Substitutions in an antibody Fv against ferrous iron transport protein A

The binder, an antibody Fv, covered a patch of strands and adjoining loops on ferrous iron transport protein A from an Acidobacteriota bacterium. The strands presented hydrophobic side chains alongside glutamates and an arginine, and one loop carried a phenylalanine and a proline. Nothing was measured in the laboratory: every structure and effect was a computed prediction.

Target sequence: MTGEPGVSLTELRTGDKARLVSMNPEVELRLFGFGLFPGIEIELLQRFPSYIIRCERTEVALETSVASQVRVTVVR

Starting Fv: VH: QVQLVESGGGVVQPGRSLRLSCAASGFTLSDYVMHWVRQAPGKGLEWVAVMNQGGDRTDYVDSVKGRFTISRDNSKNTLYLQMNRLRAEDTAVYYCARLIIVTITLDDSYVYIGMDVWGQGTTVTVSS VL: DIQMTQSPSSLSASVGDRVTITCRASQGIYHFLGWYQQKPGKAPKRLIYAADRLASGVPSRFSGSGSGTEFTLTISSVQPEDFVTYYCLQNLELPWTFGGGTKVEIK

Predicted complex (target, then binder):
Amino acid sequence: MTGEPGVSLTELRTGDKARLVSMNPEVELRLFGFGLFPGIEIELLQRFPSYIIRCERTEVALETSVASQVRVTVVR
Amino acid sequence: QVQLVESGGGVVQPGRSLRLSCAASGFTLSDYVMHWVRQAPGKGLEWVAVMNQGGDRTDYVDSVKGRFTISRDNSKNTLYLQMNRLRAEDTAVYYCARLIIVTITLDDSYVYIGMDVWGQGTTVTVSS
Amino acid sequence: DIQMTQSPSSLSASVGDRVTITCRASQGIYHFLGWYQQKPGKAPKRLIYAADRLASGVPSRFSGSGSGTEFTLTISSVQPEDFVTYYCLQNLELPWTFGGGTKVEIK
């Protein structure tokens, strides 16, 4: 059942922790500049008005259209 | 140069409707998350409604859900609040506010959110 | 919903006094807290965002501190124009909620 990892970032609930899996190349380029790349663990802080994710000392705000293109696996 | 101006307030009887306008100048309204905030006479501030940049996501405080609708006309650079089935408890000064979201990078990158531009407000009075 | 308890509801001070206003959140809100000033008959004006960042054009006598559930606005030396009302706002989770306000009055 785990052969196809990942859900959209937009499917996380506030407070969920997840691991970045993949994203659209344009989104990846943007997030790379913040040190956010596949394998990094993030926490979802807010879903609306923006998706705000945090990895240790870095927080990034994503619009829905961008967030929907980010795939993650829930880390519980 | 950046400005929000509300209009459309007035005195109405309970059960009636009003539409508030919030005209933006100096910036493009659809580039920002927009809010309505109200203040009853002699009371504190209460958040009422929000619309995202795309206009496809909205939310409301429970007391107005199903009665109030936030909307926008991009060609007029104007935000609206349609208020139906008005109650005495809706009596307030209504403000529109622009939300700004900022990421500041030093050693850390944090997201900062705040309502940076407010209109002067428009008064709605609901009384018999 | 996240409730914000602001205290005191009012206080009296003389020009030059140090004034402290507190907000407590009913659950952790990280740094997602703003402080707003409102003069009678006017729209609110943002003073502090992200708990401790001073907004542009705001005098340095204003400062914010705190994280999690406890937050403080401090005016180091109150000036005549500061005798107005102050609100905190949590902006982590909708519905966004304001504190009940603190009216700072001249003694």

The prefixes H: and L: mark the binder's heavy and light chains, and unprefixed residues belong to the target. Numbering is sequential along each chain. Each variant was compared with its parent, the best design up to that point.

The H:R57M, L:L92F variant's predicted affinity probably stayed level with the parent's. In CDR-H2, H:R57 had rested against F48 and hydrogen-bonded to T64 and the R47 backbone, whereas methionine kept only the F48 contact. In CDR-L3, L:F92 retained the backbone hydrogen bond to Q46 and reached T14, while H:I101 gained contact with P49. Gains and losses may have cancelled, and the parent was retained.

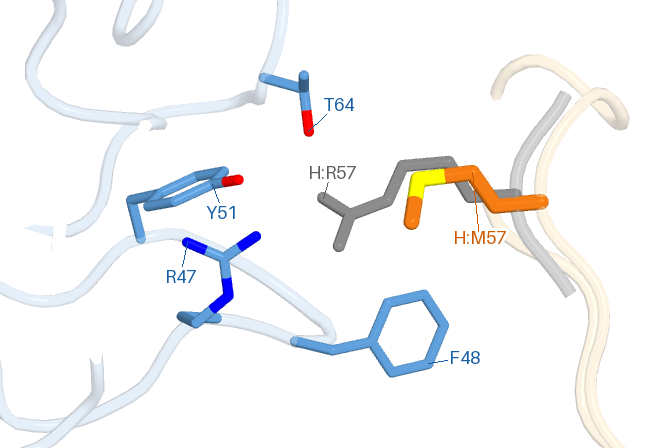
H:R57M near R47, F48, Y51 and T64, with the old side chain gray, the new one orange and target residues blue. The close-ups each come from a single predicted structure, whose polar contacts are dashed; some don't hold up in repeat predictions, and the text doesn't count them.

As a result of H:D59E, H:Y110F and L:F32R, predicted affinity decreased. H:D59 had only grazed F48, H:Y110 in CDR-H3 had lain against the target's R57 and E59, and L:F32 in CDR-L1 had covered L45 and I52. The variant could not be placed reliably. A charge on that hydrophobic pair was a plausible cost, though its effect was not isolated.

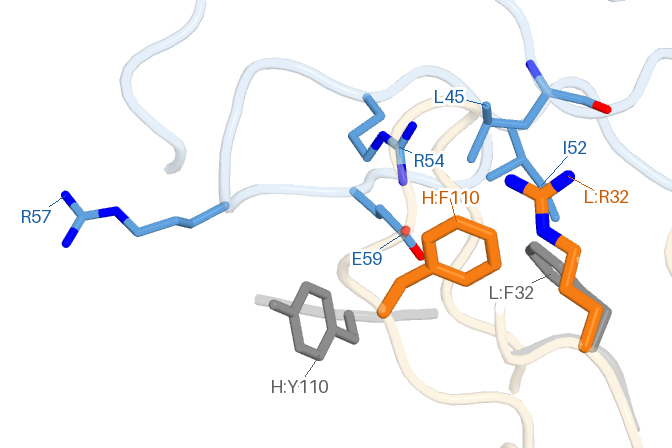
L:F32R and H:Y110F laid onto the parent's pose, with target residues L45, I52, R54, R57 and E59.

L:F32Y left the Fv a weaker predicted binder. Tyrosine added only a hydroxyl to the ring that had covered L45 and I52, yet no dependable complex emerged. The site may have lacked room or a hydrogen-bonding partner for that group.

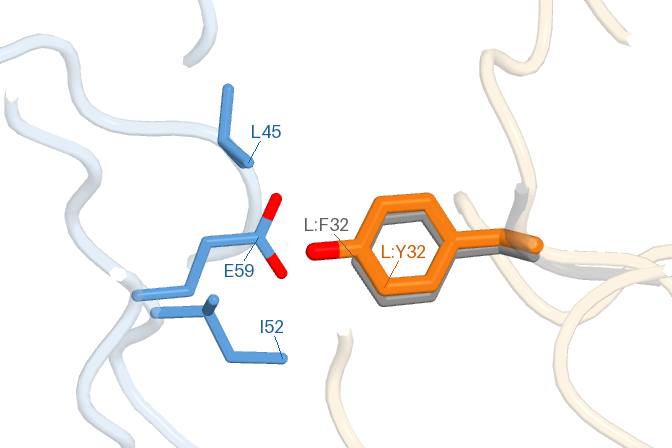
L:F32Y laid onto the parent's pose, beside L45, I52 and E59.

Upon H:R57K, the complex was predicted to form less readily, and its geometry was uncertain. Lysine kept the charge but lacked arginine's flat guanidinium group, which can stack on a ring such as F48 while donating several hydrogen bonds. Charge alone was apparently insufficient.

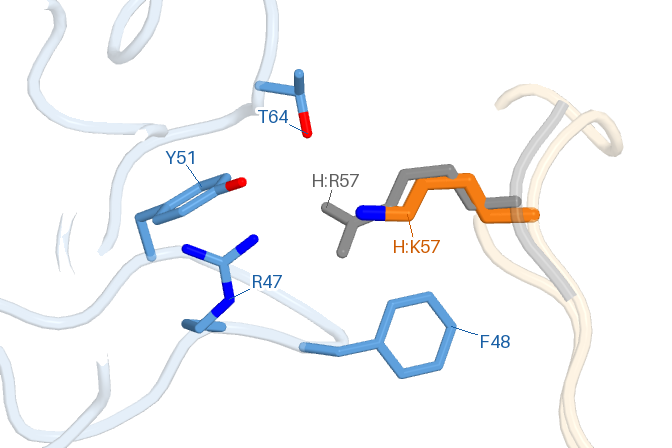
H:R57K with R47, F48, Y51 and T64.

The H:I101A variant's computed affinity probably sank below the parent's. This CDR-H3 isoleucine had merely brushed S50 and A61, and the variant gave no reliable pose, so the contacts did not explain the loss. Its bulk may have supported the loop.

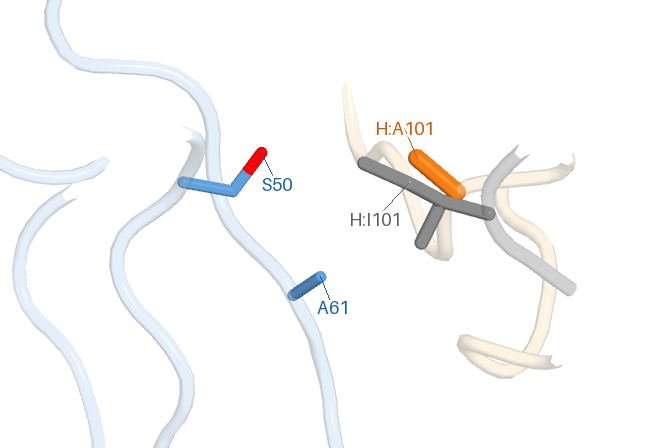
H:I101A beside S50 and A61.

With L:Y30P, L:H31W and L:F32Y, expected affinity decreased. In CDR-L1, L:Y30 had hydrogen-bonded to E43 and leaned on L45 and R54, while L:H31 had hydrogen-bonded to E59. The new contacts were uncertain, but proline could not supply tyrosine's ring or hydroxyl, and L:F32Y had already been unfavorable alone.

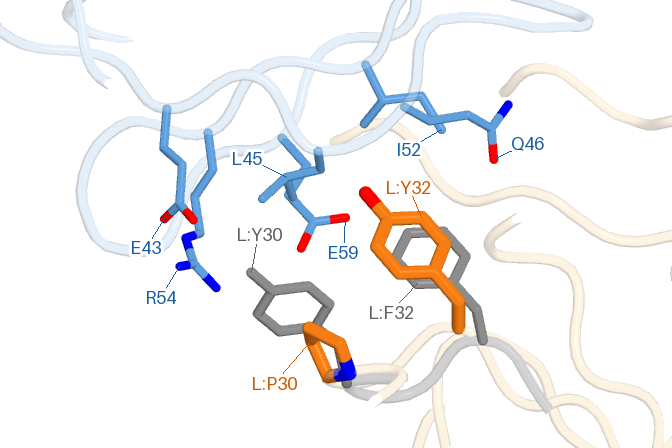
L:F32Y and L:Y30P with E43, L45, Q46, I52, R54 and E59.

L:L92D made the Fv a weaker binder in the prediction. Leucine had bonded to Q46 through its backbone, which aspartate could in principle also do. Without a trustworthy pose the cause remained open, although desolvating a carboxylate may have been costly.

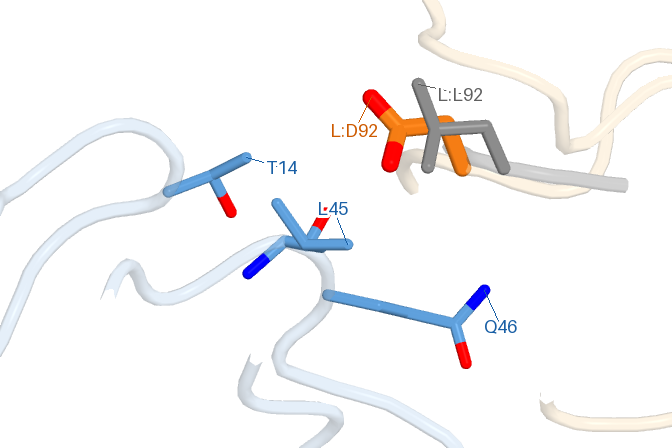
L:L92D near T14, L45 and Q46.

Upon H:T103V, H:V111Y and L:H31K, the modelled complex formed less readily and had no well-defined arrangement. H:T103 had only skimmed F34 and E59, but H:V111 had nestled among I52, E59, V60 and A61, with its backbone bonded to E59. Tyrosine may have been too large there, though replacing L:H31, another partner of E59, could also have contributed.

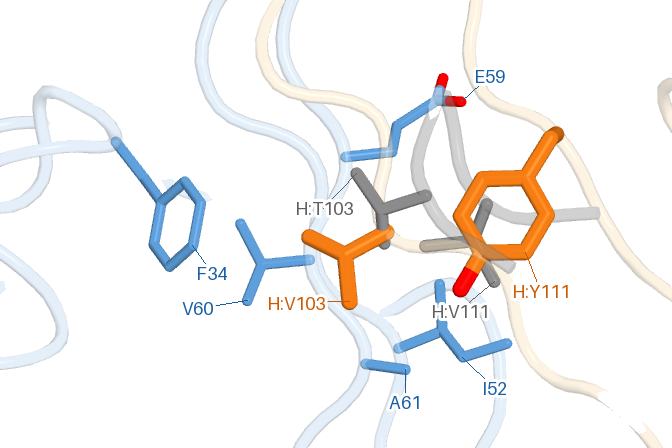
H:V111Y and H:T103V with F34, I52, E59, V60 and A61.

The H:V33Y variant's predicted affinity probably fell below the parent's. This CDR-H1 valine had sat against P49. The variant's contacts could not be assigned, but a large ring plausibly crowded the target loop.

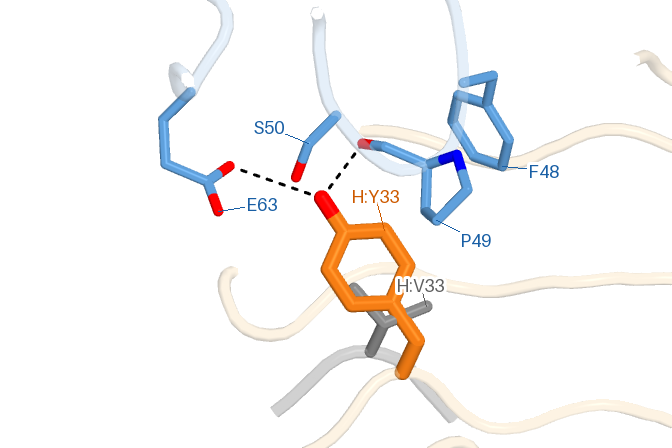
H:V33Y near F48, P49, S50 and E63.

As a result of H:T103S and L:F32E, computed affinity decreased, and no convincing pose remained. Since H:T103 had made little contact, the likelier cause was the exchange of a ring for a carboxylate over L45 and I52, near the acidic E59.

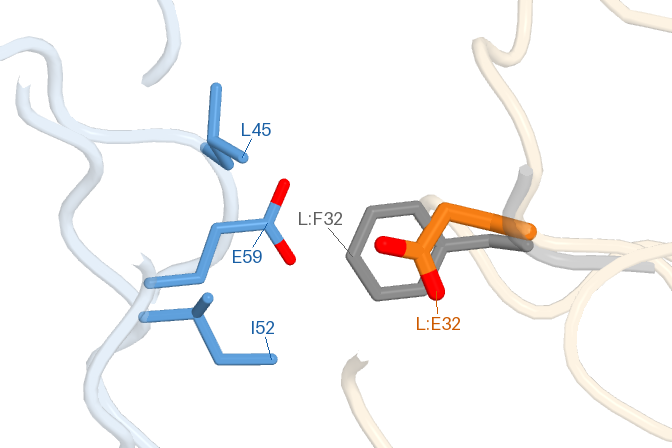
L:F32E superimposed on the parent's pose, with L45, I52 and E59.

L:F32G left a binder predicted to be weaker. Glycine removed the side chain that had covered L45 and I52, and the Fv's placement became uncertain. Together with the other replacements here, this suggested a need for a nonpolar group of about phenylalanine's size.

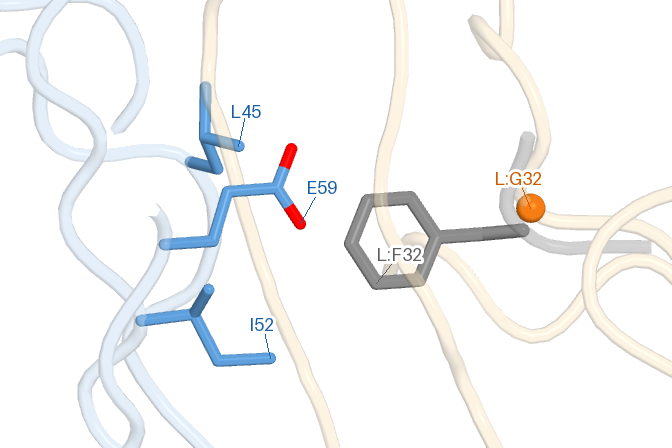
L:F32G laid onto the parent's pose, near L45, I52 and E59.

Upon L:L92N, the complex was predicted to form more readily. Asparagine kept the backbone bond to Q46 and added a hydrogen bond to the L45 backbone. Its neutral amide can donate such a bond, which may explain its advantage over both leucine and aspartate. Elsewhere, H:I101 met P49, H:S109 gained a bond to the E59 backbone and L:Y30 settled against E43, while H:Y110 loosened from E59 and L:W96 from P49. This variant became the parent.

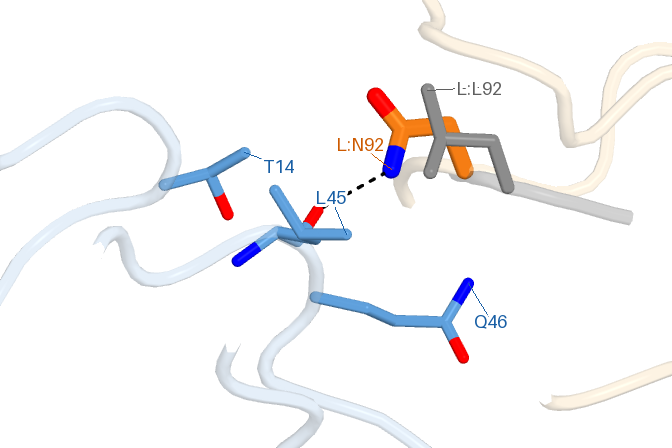
L:L92N with T14, L45 and Q46.

The H:V33T, H:R57F, H:S109K variant's predicted affinity probably rose above that of its parent. Threonine, similar in size to valine, contacted F48 instead of P49. H:F57 gave up the T64 hydrogen bond but stayed against F48, a natural partner for an aromatic ring. H:K109 only brushed the target's R57 and E59, losing serine's hydrogen bonds to their backbones and its contact with T58. Better enclosure of F48 may have outweighed these losses, but no substitution was tested alone. All three were carried forward.

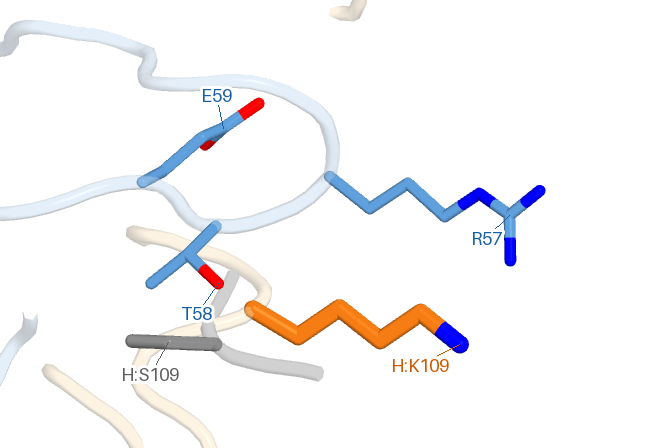
H:S109K beside target residues R57, T58 and E59.

As a result of H:Y110P and L:N91E, predicted affinity decreased sharply. Proline pressed on E59, which tyrosine by then only grazed, L:E91 kept the backbone bond to Q46, and H:T105 gained contact with F34. These contacts did not account for so large a loss. Proline may have strained CDR-H3, or the glutamate may have been poorly solvated, and neither was kept.

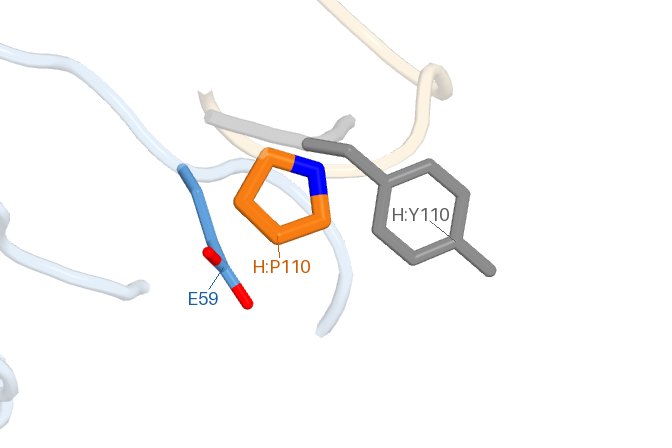
H:Y110P beside E59.

H:D107E and L:W96Y left the Fv a stronger predicted binder. Neither acid at H:107 touched the target steadily. In CDR-L3, tyrosine lightly met F48 and P49, whereas the parent's tryptophan had made no lasting contact. H:K109 now lay against T58 and H:Y110 against E59, so the benefit may have come indirectly from a better-seated CDR-H3. Both substitutions entered the parent.

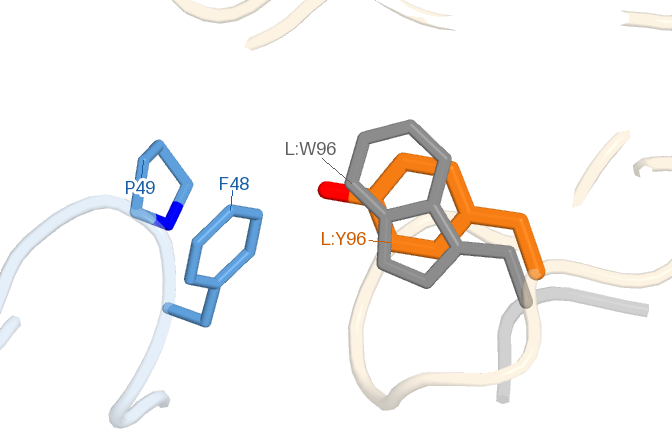
L:W96Y near F48 and P49.

Upon H:Y110K, the modelled complex formed more readily. Lysine lay against E59 as tyrosine had, so no new contact explained the gain. Its positive charge plausibly complemented the glutamate, although no salt bridge was seen. The substitution was kept.

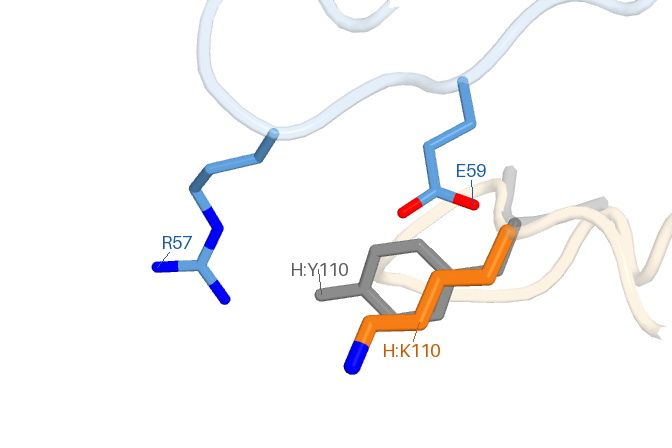
H:Y110K with target residues R57 and E59.

This last variant was the best overall, with a confidently modelled interface and far better predicted binding than the start. It carried H:V33T, H:R57F, H:D107E, H:S109K, H:Y110K, L:L92N and L:W96Y.

Final Fv: VH: QVQLVESGGGVVQPGRSLRLSCAASGFTLSDYTMHWVRQAPGKGLEWVAVMNQGGDFTDYVDSVKGRFTISRDNSKNTLYLQMNRLRAEDTAVYYCARLIIVTITLEDKKVYIGMDVWGQGTTVTVSS VL: DIQMTQSPSSLSASVGDRVTITCRASQGIYHFLGWYQQKPGKAPKRLIYAADRLASGVPSRFSGSGSGTEFTLTISSVQPEDFVTYYCLQNNELPYTFGGGTKVEIK

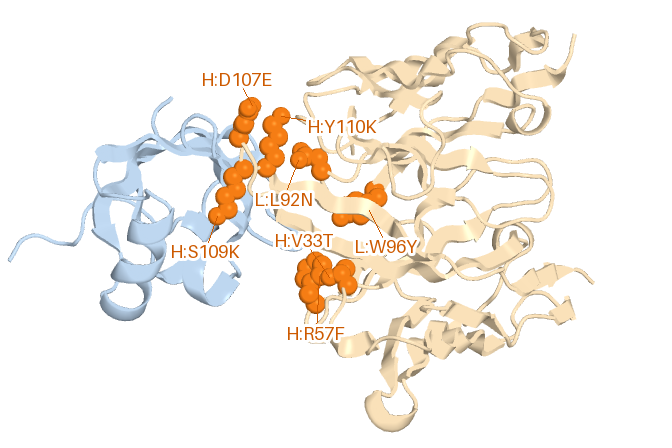
The final complex, with the target pale blue, the binder pale orange and side chains that differ from the start as orange spheres.

The predictions favored a binder that enclosed the target's loop with uncharged side chains. H:T33, H:V50, H:N52, H:F57 and L:L94 surrounded F48, while H:L99 and H:I101 met P49. On the strands, they favored the nonpolar L:F32 over L45 and I52, and the compact H:V111 against I52, V60 and A61.

Polar contacts completed the modelled interface. L:Y30 bonded to E43, L:H31 to E59, and the backbones of L:N91 and L:N92 to Q46. A neutral amide was preferred at L:92, although its added bond to L45 was not evident in the final model. Lysine suited H:110 beside E59 and was accommodated at H:109, whose backbone paired with that of E59.

The predictions disfavored tyrosine or glycine at L:32, tyrosine at H:33, lysine at H:57, alanine at H:101 and aspartate at L:92. Charge at L:32, glutamate at L:91, tyrosine at H:111 and proline at L:30 or H:110 also appeared worth avoiding, though each was tested only alongside other substitutions.